Target: DAC domain-containing protein from Pseudomonadota: MLTHRSEQLRKILESARAHIPENEFCGIGVVLYLIYDGLPVLPLCSYQEFQKGSSLAEQLAQASLFSNPCHDGFHLISDEFQLTHTNQYLAPPLPSNTSVYSRSKETCGARYMSAQIGSLLPMVSYTGILSDKEGVVIFEDGIEIK

Starting binder, a minibinder of 89 residues: NEEKVTVFVDHEGRLVLRFQVTVPEEAVATLRGMKEHLRESKERIRAQLRAEGNSPALIDEVTQRALVGVLQQALPAQERYRRAAAARA

This is the structural model for those sequences.
Amino acid sequence: MLTHRSEQLRKILESARAHIPENEFCGIGVVLYLIYDGLPVLPLCSYQEFQKGSSLAEQLAQASLFSNPCHDGFHLISDEFQLTHTNQYLAPPLPSNTSVYSRSKETCGARYMSAQIGSLLPMVSYTGILSDKEGVVIFEDGIEIK
Amino acid sequence: NEEKVTVFVDHEGRLVLRFQVTVPEEAVATLRGMKEHLRESKERIRAQLRAEGNSPALIDEVTQRALVGVLQQALPAQERYRRAAAARA
């Protein structure tokens, strides 16, 4: 059964893409977390504040612009779908059992791997990426979902 | 019968939480089940604290601490600490 939250995250990523000019698009990485404490993240840049009233999609787009020096980090979204942190270095520990996730048949980027492994964390609901190569990809418990 | 979260400040000024959360055996059988239990617990705890008239900031802090406790009951605490210690090295 597909969950309402994974489809909502997919739509938000698609909407964020529309707010990024082609020359500024370099991908988006996100973590939808249940519990912030214990997430294996470190800030890549100073924390960014957004204008009151901007949508989550607009905030994600702004944080992901290529002109942003830390654009390749992951953005953290609370279970209430609020952007709480941007441009984080996500370094989940490797699982001790590799059978719980599938390896791409081709070379996959570090962002794809970090998102996939990050979705295995017990405090994480979903992770997601948006790229030219893969489009929107949502992970749940190490598995790419539709 | 409902699970309750009690919040108080002890004599040293520390925020102390007392709560009891039932962790169903089927919830710990899969990662997905455990995450659903965490989400349901979050909704239940927040609703209780809101009904008691707590500020949004206090609700957020207390709920976050309570959920860490639920996760620790659902996962072996020793395994979690071993993984954290290994990551530090």

Every structure and every change in binding described here is computed by a model that scores predicted interfaces; none of it is measured.

## Round 1: V68Y

What happens when V68, a small hydrophobic residue on the binder's helix 3, becomes a tyrosine, which is larger, aromatic and carries a hydroxyl?

Prediction: V68Y is predicted to be beneficial, and it becomes the current lead. In the starting design, V68 rests against the target's D37 alone. Y68 still touches D37 and also reaches the target's I35. The likely reason is size: a broad aromatic ring can cover a hydrophobic neighbor that valine is too short to meet. Other contacts shift as well. The binder's K42 gains a salt bridge with the target's D79 and L71 gains contact with M123, while K35 gives up its packing on L34 and V124.

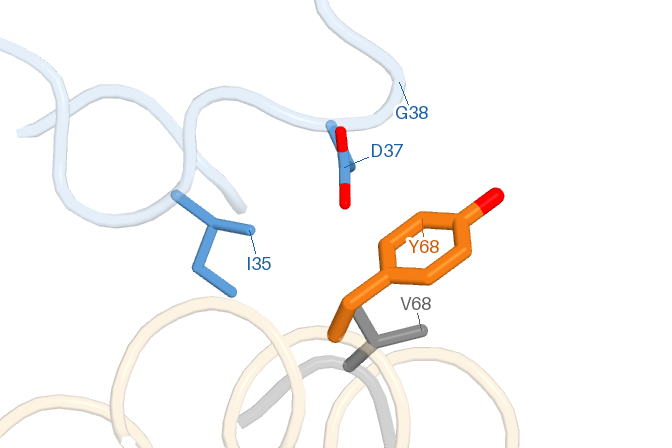
Close-up of V68Y with the target's I35, D37 and G38; the old side chain is gray, the new one orange and the target's residues blue. Throughout, dashed lines are the polar contacts of just the one model drawn; a bond that most other predictions lack is treated as absent in the text.

## Round 2: R32M

R32 lies on the binder's helix 2. What if its long, positively charged side chain is exchanged for methionine, which is also long but uncharged?

Prediction: R32M scores far below the current lead, so R32 stays. In the lead, R32 makes only slight contact with the target's D141, and the acidic E140 is next to it in sequence. With M32, the model no longer settles on a reliable placement for the binder, so there are no new contacts to compare. A plausible reading is that a positive charge suits this acidic stretch and a neutral side chain does not, though so light a contact hardly accounts for so large a drop.

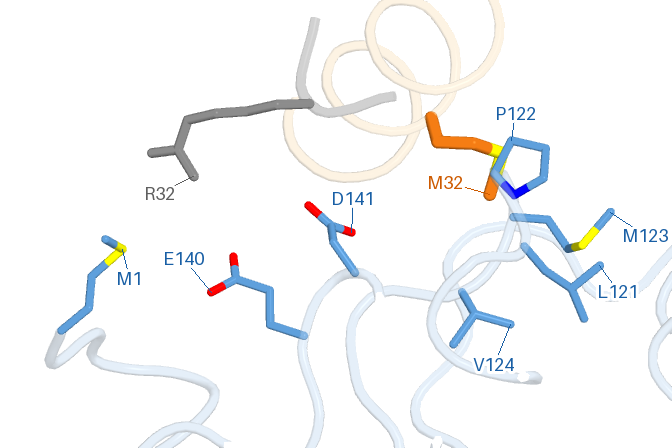
Close-up of R32M, with the variant laid onto the earlier design's pose, showing the target's M1, L121, P122, M123, V124, E140 and D141.

## Round 3: Y68K

Position 68 now holds a tyrosine. Would a lysine, flexible and positively charged, serve better beside the target's D37?

Prediction: Y68K is disfavored by the calculation, and Y68 is kept. The lysine does form a salt bridge with D37, as its charge would suggest, but it loses the contact with the target's I35. The binder's L71 also loses its contact with M123. The inference is that one new charge pair does not make up for the hydrophobic cover that the aromatic ring supplies.

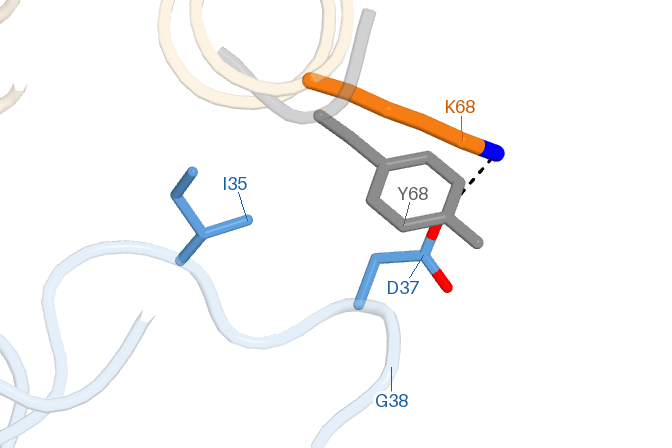
Close-up of Y68K with the target's I35, D37 and G38.

## Round 4: L31K

L31 is a hydrophobic residue on the binder's helix 2. Could a lysine take its place, given that acidic residues lie nearby on the target?

Prediction: L31K is predicted to destabilize the complex, so L31 remains. The leucine packs against the target's L120, P122 and D141, whereas K31 keeps only L120. Some contacts improve elsewhere: the binder's K35 regains V124, and R39 forms a salt bridge with D79, although R39 also comes near the target's R5, which has the same charge. Probably the charged lysine is a poor substitute for leucine against a largely hydrophobic patch.

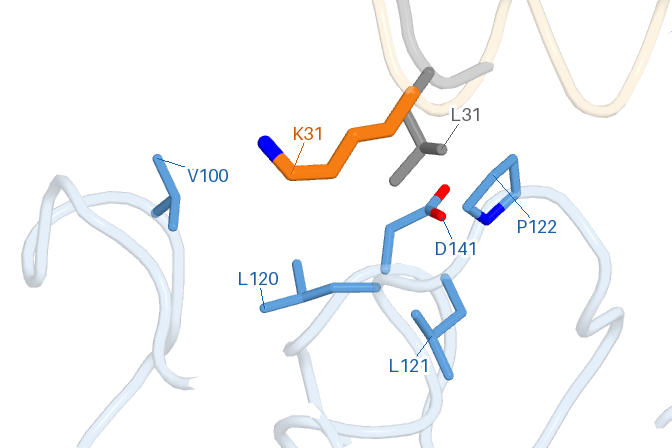
Close-up of L31K with the target's V100, L120, L121, P122 and D141.

## Round 5: M34H

What if M34, a flexible hydrophobic residue on the binder's helix 2, becomes histidine, which is more polar and has a rigid ring?

Prediction: M34H comes out far worse than the current lead, and the methionine stays. M34 has only a light contact with the target's P122, and with H34 the model finds no dependable pose at all. Histidine's polarity may be unwelcome here, but the small contact that is lost does not by itself explain such a large effect.

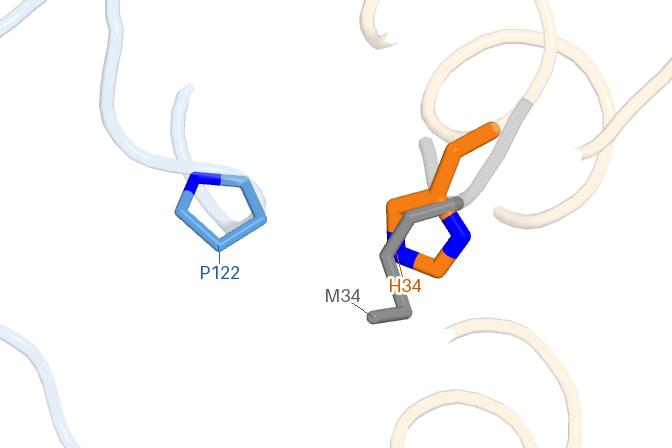
Close-up of M34H with the target's P122.

## Round 6: R14E

R14 lies on the binder's strand 2, not on the helices seen so far. What does reversing its charge, from arginine to glutamate, do?

Prediction: R14E is favored by the calculation and is carried forward, so the current lead is now V68Y/R14E. Neither R14 nor E14 has a steady contact with the target. The contacts therefore offer no explanation, and the gain cannot be traced to any particular interaction. It is a reminder that a residue away from the interface can still alter the predicted result.

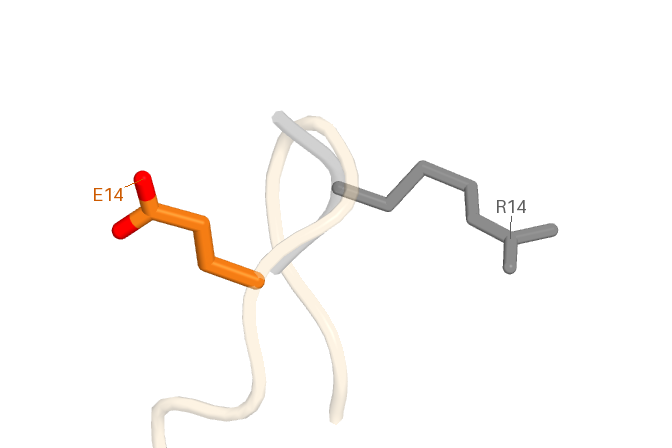
Close-up of R14E, with the old binder laid onto the new pose; no target residue is close enough to be drawn.

## Round 7: L71Y

L71 sits on the binder's helix 3, one turn along from Y68. Is there a benefit in replacing this leucine with a larger aromatic residue?

Prediction: L71Y scores above the current lead and joins it, making V68Y/R14E/L71Y. The leucine packs on the target's I35 and P122. The tyrosine leaves I35 but holds P122 and adds M123. The larger aromatic surface probably suits the proline and methionine together. Elsewhere, the binder's R32 gains a salt bridge with D141, while L38 loses its packing on L34.

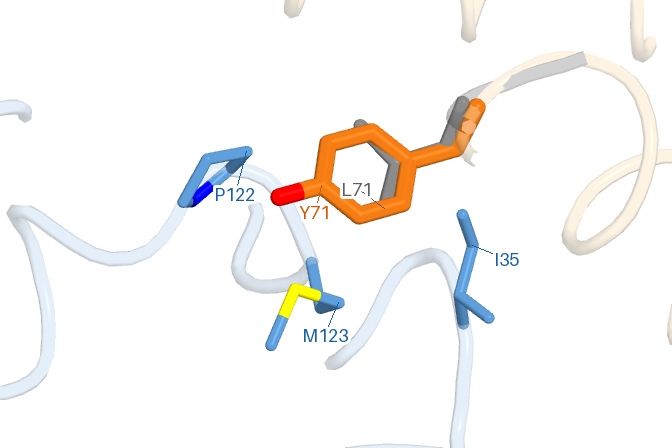
Close-up of L71Y with the target's I35, P122 and M123.

## Round 8: K42M

K42 is a lysine on the binder's helix 2. Does it matter if methionine keeps much of the length but drops the charge?

Prediction: K42M is predicted to be strongly deleterious, and K42 is retained. The lysine forms salt bridges with two acidic target residues, D79 and E80. Methionine cannot form either, and the model no longer places the binder with any assurance. The loss of positive charge opposite two negative ones is the likely cause.

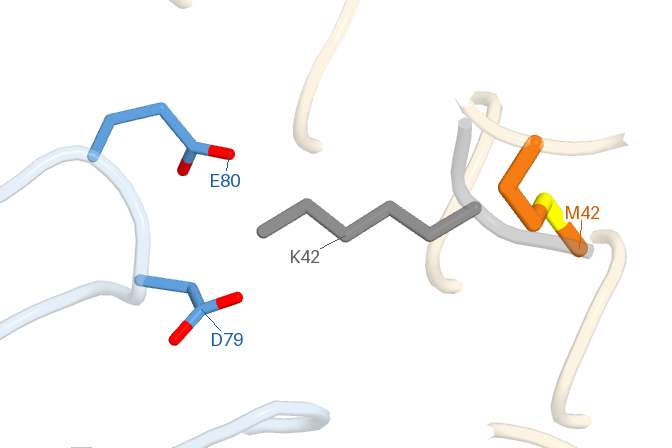
Close-up of K42M, with the variant laid onto the earlier design's pose, showing the target's D79 and E80.

## Round 9: L31P

Position 31 comes up again. What if the leucine in the middle of this helical stretch becomes a proline?

Prediction: L31P scores far below the current lead, so the leucine stays. Its contacts with the target's L120, P122 and D141 shrink to a faint touch on L120. Proline is known to disrupt helices, and that, along with its smaller side chain, probably explains the damage.

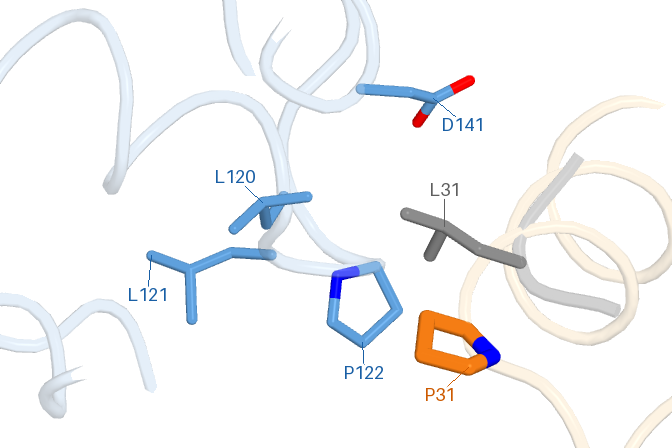
Close-up of L31P with the target's L120, L121, P122 and D141.

## Round 10: Y81F

Y81 is on the binder's helix 3. Does removing its hydroxyl, and leaving the ring, change anything?

Prediction: Y81F is predicted to be neutral, and the current lead is left as it was. Neither the tyrosine nor the phenylalanine has a steady contact with the target. The change is small and away from the interface, which fits the lack of effect.

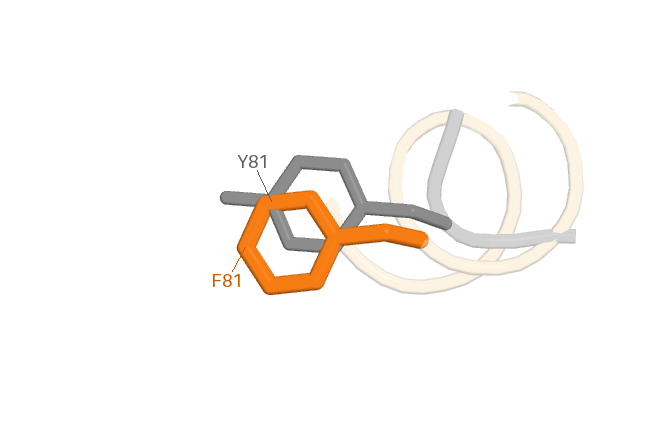
Close-up of Y81F; no target residue is close enough to be drawn.

## Round 11: Y71H

Y71 is a recent arrival in the lead. Can histidine, a smaller and more polar ring, replace it?

Prediction: Y71H is strongly disfavored by the calculation, and Y71 is kept. The tyrosine covers both P122 and M123 on the target, while H71 holds on to P122 only. The smaller ring probably offers too little hydrophobic surface for both residues.

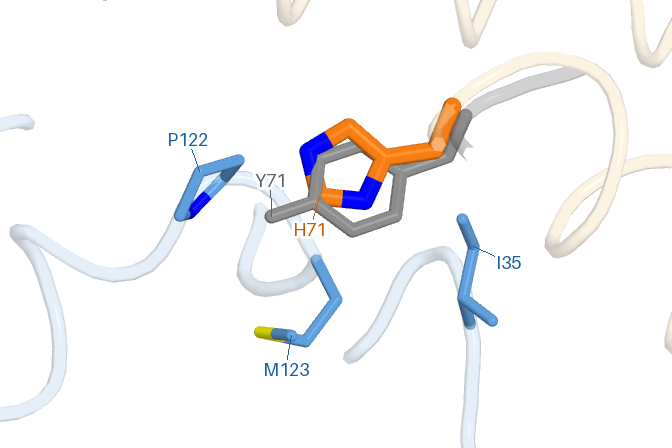
Close-up of Y71H with the target's I35, P122 and M123.

## Round 12: K35Q

K35 is on the binder's helix 2. What if glutamine, polar but uncharged, stands in for this lysine?

Prediction: K35Q is predicted to destabilize the complex severely, so K35 remains. The lysine's side chain hydrogen-bonds to the backbone of the target's S119, L121 and V124, packs on P122 and forms a salt bridge with D141. With Q35, no trustworthy pose emerges. Glutamine can still hydrogen-bond, but it is shorter and has no charge to pair with D141, which is the probable weakness.

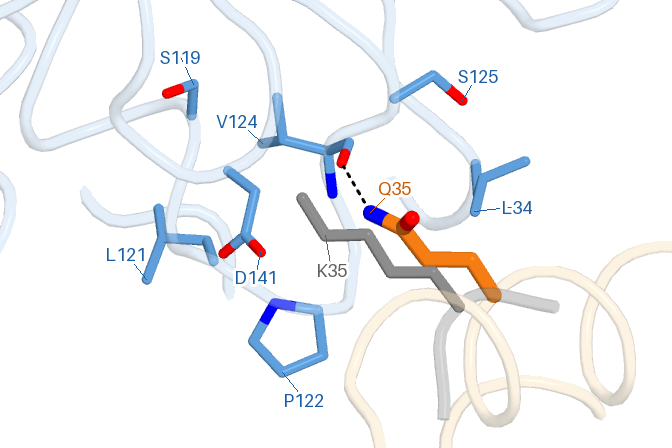
Close-up of K35Q with the target's L34, S119, L121, P122, V124, S125 and D141.

## Round 13: E43D

What does shortening E43, on the binder's helix 2, to aspartate do when the negative charge is preserved?

Prediction: E43D scores level with the current lead, which does not change. Position 43 has no steady contact with the target in either form. Around it, the binder's K42 gains packing on D79 and R32 loses its salt bridge with D141. Since the charge is the same and the site makes no steady contact, a flat result is unsurprising.

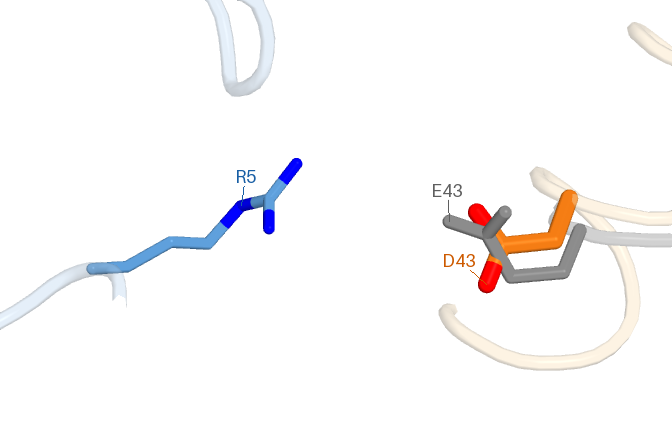
Close-up of E43D with the target's R5.

## Round 14: V21T

V21 belongs to the binder's strand 2. Can threonine, close to valine in size but more polar, replace it?

Prediction: V21T comes out far below the current lead, and V21 stays. The valine has no steady contact with the target, so the interface does not explain the drop. With T21, the model gives no reliable pose. The added polarity might disturb the binder's own packing, but the contacts cannot confirm that.

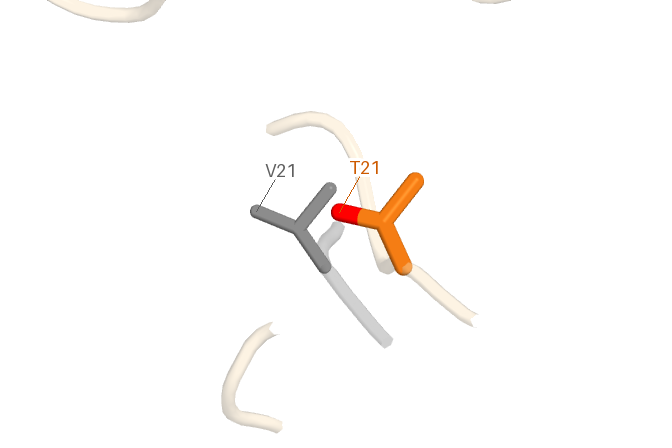
Close-up of V21T; no target residue is close enough to be drawn.

## Round 15: Y71R

Could position 71 accept arginine, which is long and positively charged, in place of the aromatic ring?

Prediction: Y71R is predicted to be highly deleterious, so the tyrosine is retained. Y71 packs on the target's P122 and M123, and with R71 the model cannot settle the complex. A charged side chain is probably a poor partner for these two nonpolar residues.

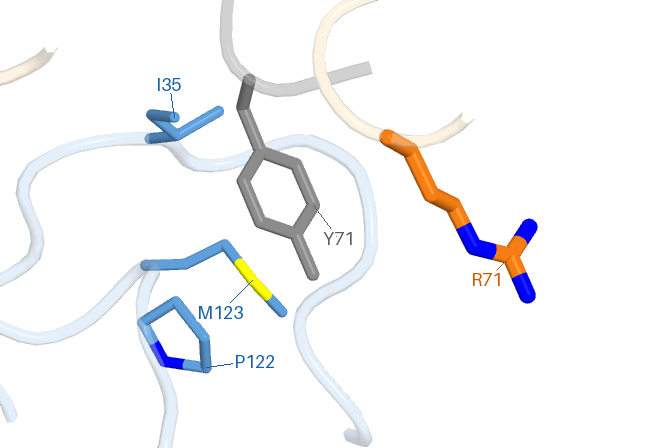
Close-up of Y71R, with the variant laid onto the earlier design's pose, showing the target's I35, P122 and M123.

## Round 16: L31F

Larger aromatic residues can also be tried on helix 2. What does phenylalanine do at L31?

Prediction: L31F scores well below the current lead, and L31 is kept. F31 still packs on the target's L120 and P122 but loses D141, and the binder's R32 loses its salt bridge with E140. The bulkier ring seems to fit this spot less well than leucine, even though it is just as hydrophobic in character.

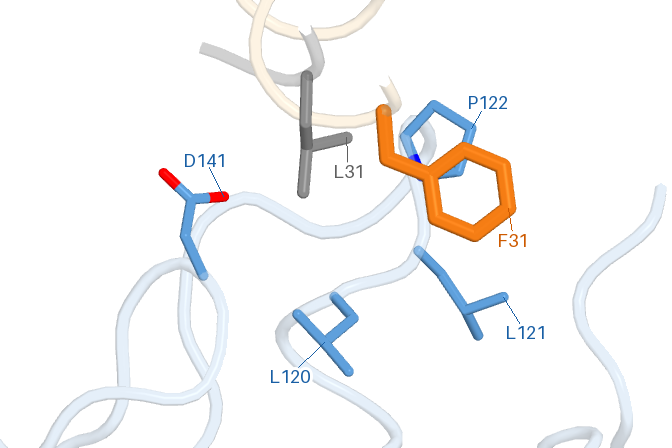
Close-up of L31F with the target's L120, L121, P122 and D141.

## Round 17: L31V

If size matters at position 31, what about valine, which is hydrophobic but smaller than leucine?

Prediction: L31V is disfavored by the calculation, so L31 stays once more. Valine remains near the target's L120, P122 and D141, but only grazes all three. Its shorter side chain probably cannot fill the space that leucine does.

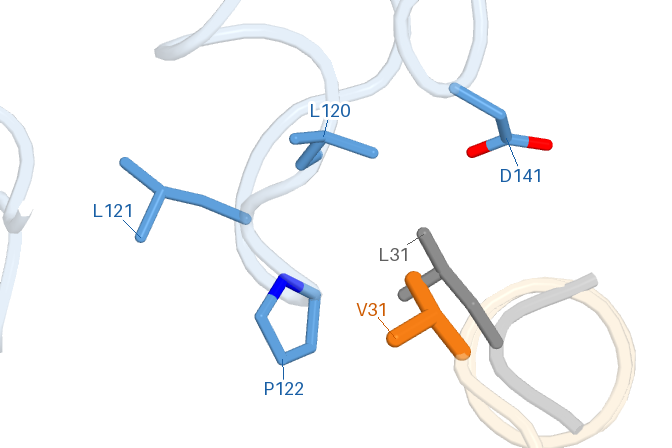
Close-up of L31V with the target's L120, L121, P122 and D141.

## Round 18: L67E

L67 is a hydrophobic residue on the binder's helix 3. What if it becomes a negatively charged glutamate?

Prediction: L67E is predicted to destabilize the complex badly, and L67 is retained. The leucine packs on the target's I35. With E67, the model has no firm placement to offer. Setting a charge against a hydrophobic isoleucine is the likely fault.

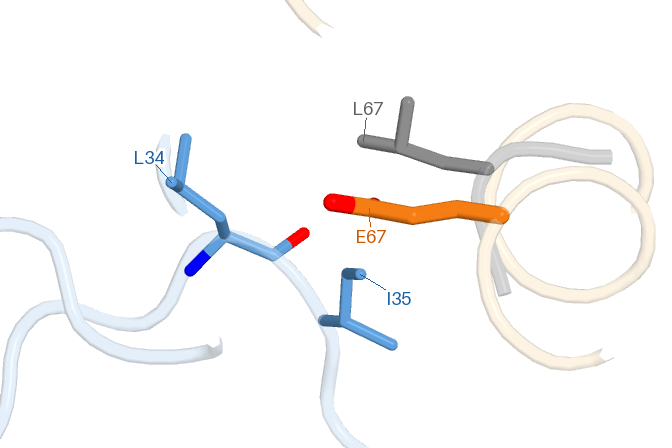
Close-up of L67E, with the variant laid onto the earlier design's pose, showing the target's L34 and I35.

## The final design

Which design leads at the end? It is V68Y/R14E/L71Y, predicted to be far better than the starting binder: NEEKVTVFVDHEGELVLRFQVTVPEEAVATLRGMKEHLRESKERIRAQLRAEGNSPALIDEVTQRALYGVYQQALPAQERYRRAAAARA

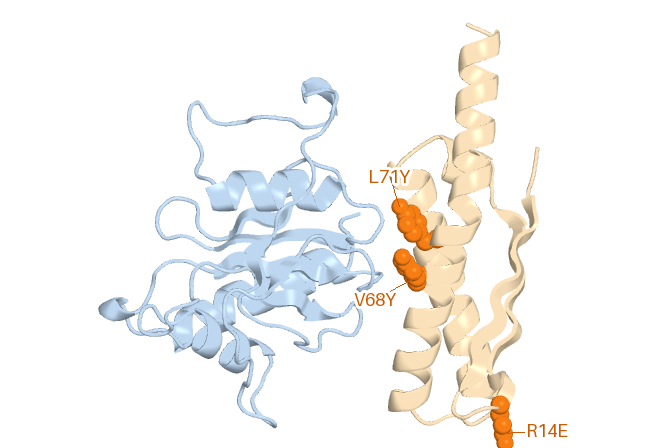
The whole final complex, with the target pale blue, the binder pale orange and the side chains that differ from the start as orange spheres.

## What does this target want from a binder?

The predictions favor two helices that combine hydrophobic cover with well-placed positive charge.

On helix 2, position 31 favors leucine against L120, P122 and D141. Lysine, proline, phenylalanine and valine all score lower, so both size and hydrophobic character appear to count. K35 and K42 favor lysine, close to D141 and to D79 and E80 respectively; the one neutral replacement tried at each is heavily penalized. R32 also appears to need its charge near E140 and D141, and M34 does not accept histidine, though the contacts explain these two less fully.

On helix 3, tyrosine is the best residue tried at positions 68 and 71. Y68 covers I35 and D37, and a lysine that pairs with D37 does not match it. Y71 covers P122 and M123, where leucine, histidine and arginine all score lower. L67 should stay hydrophobic against I35.

The predictions advise against removing positive charge beside the target's acidic residues, and against putting polar or charged side chains on its hydrophobic patches. Residues away from the interface deserve care too: R14E helps and V21T hurts, and the contacts explain neither.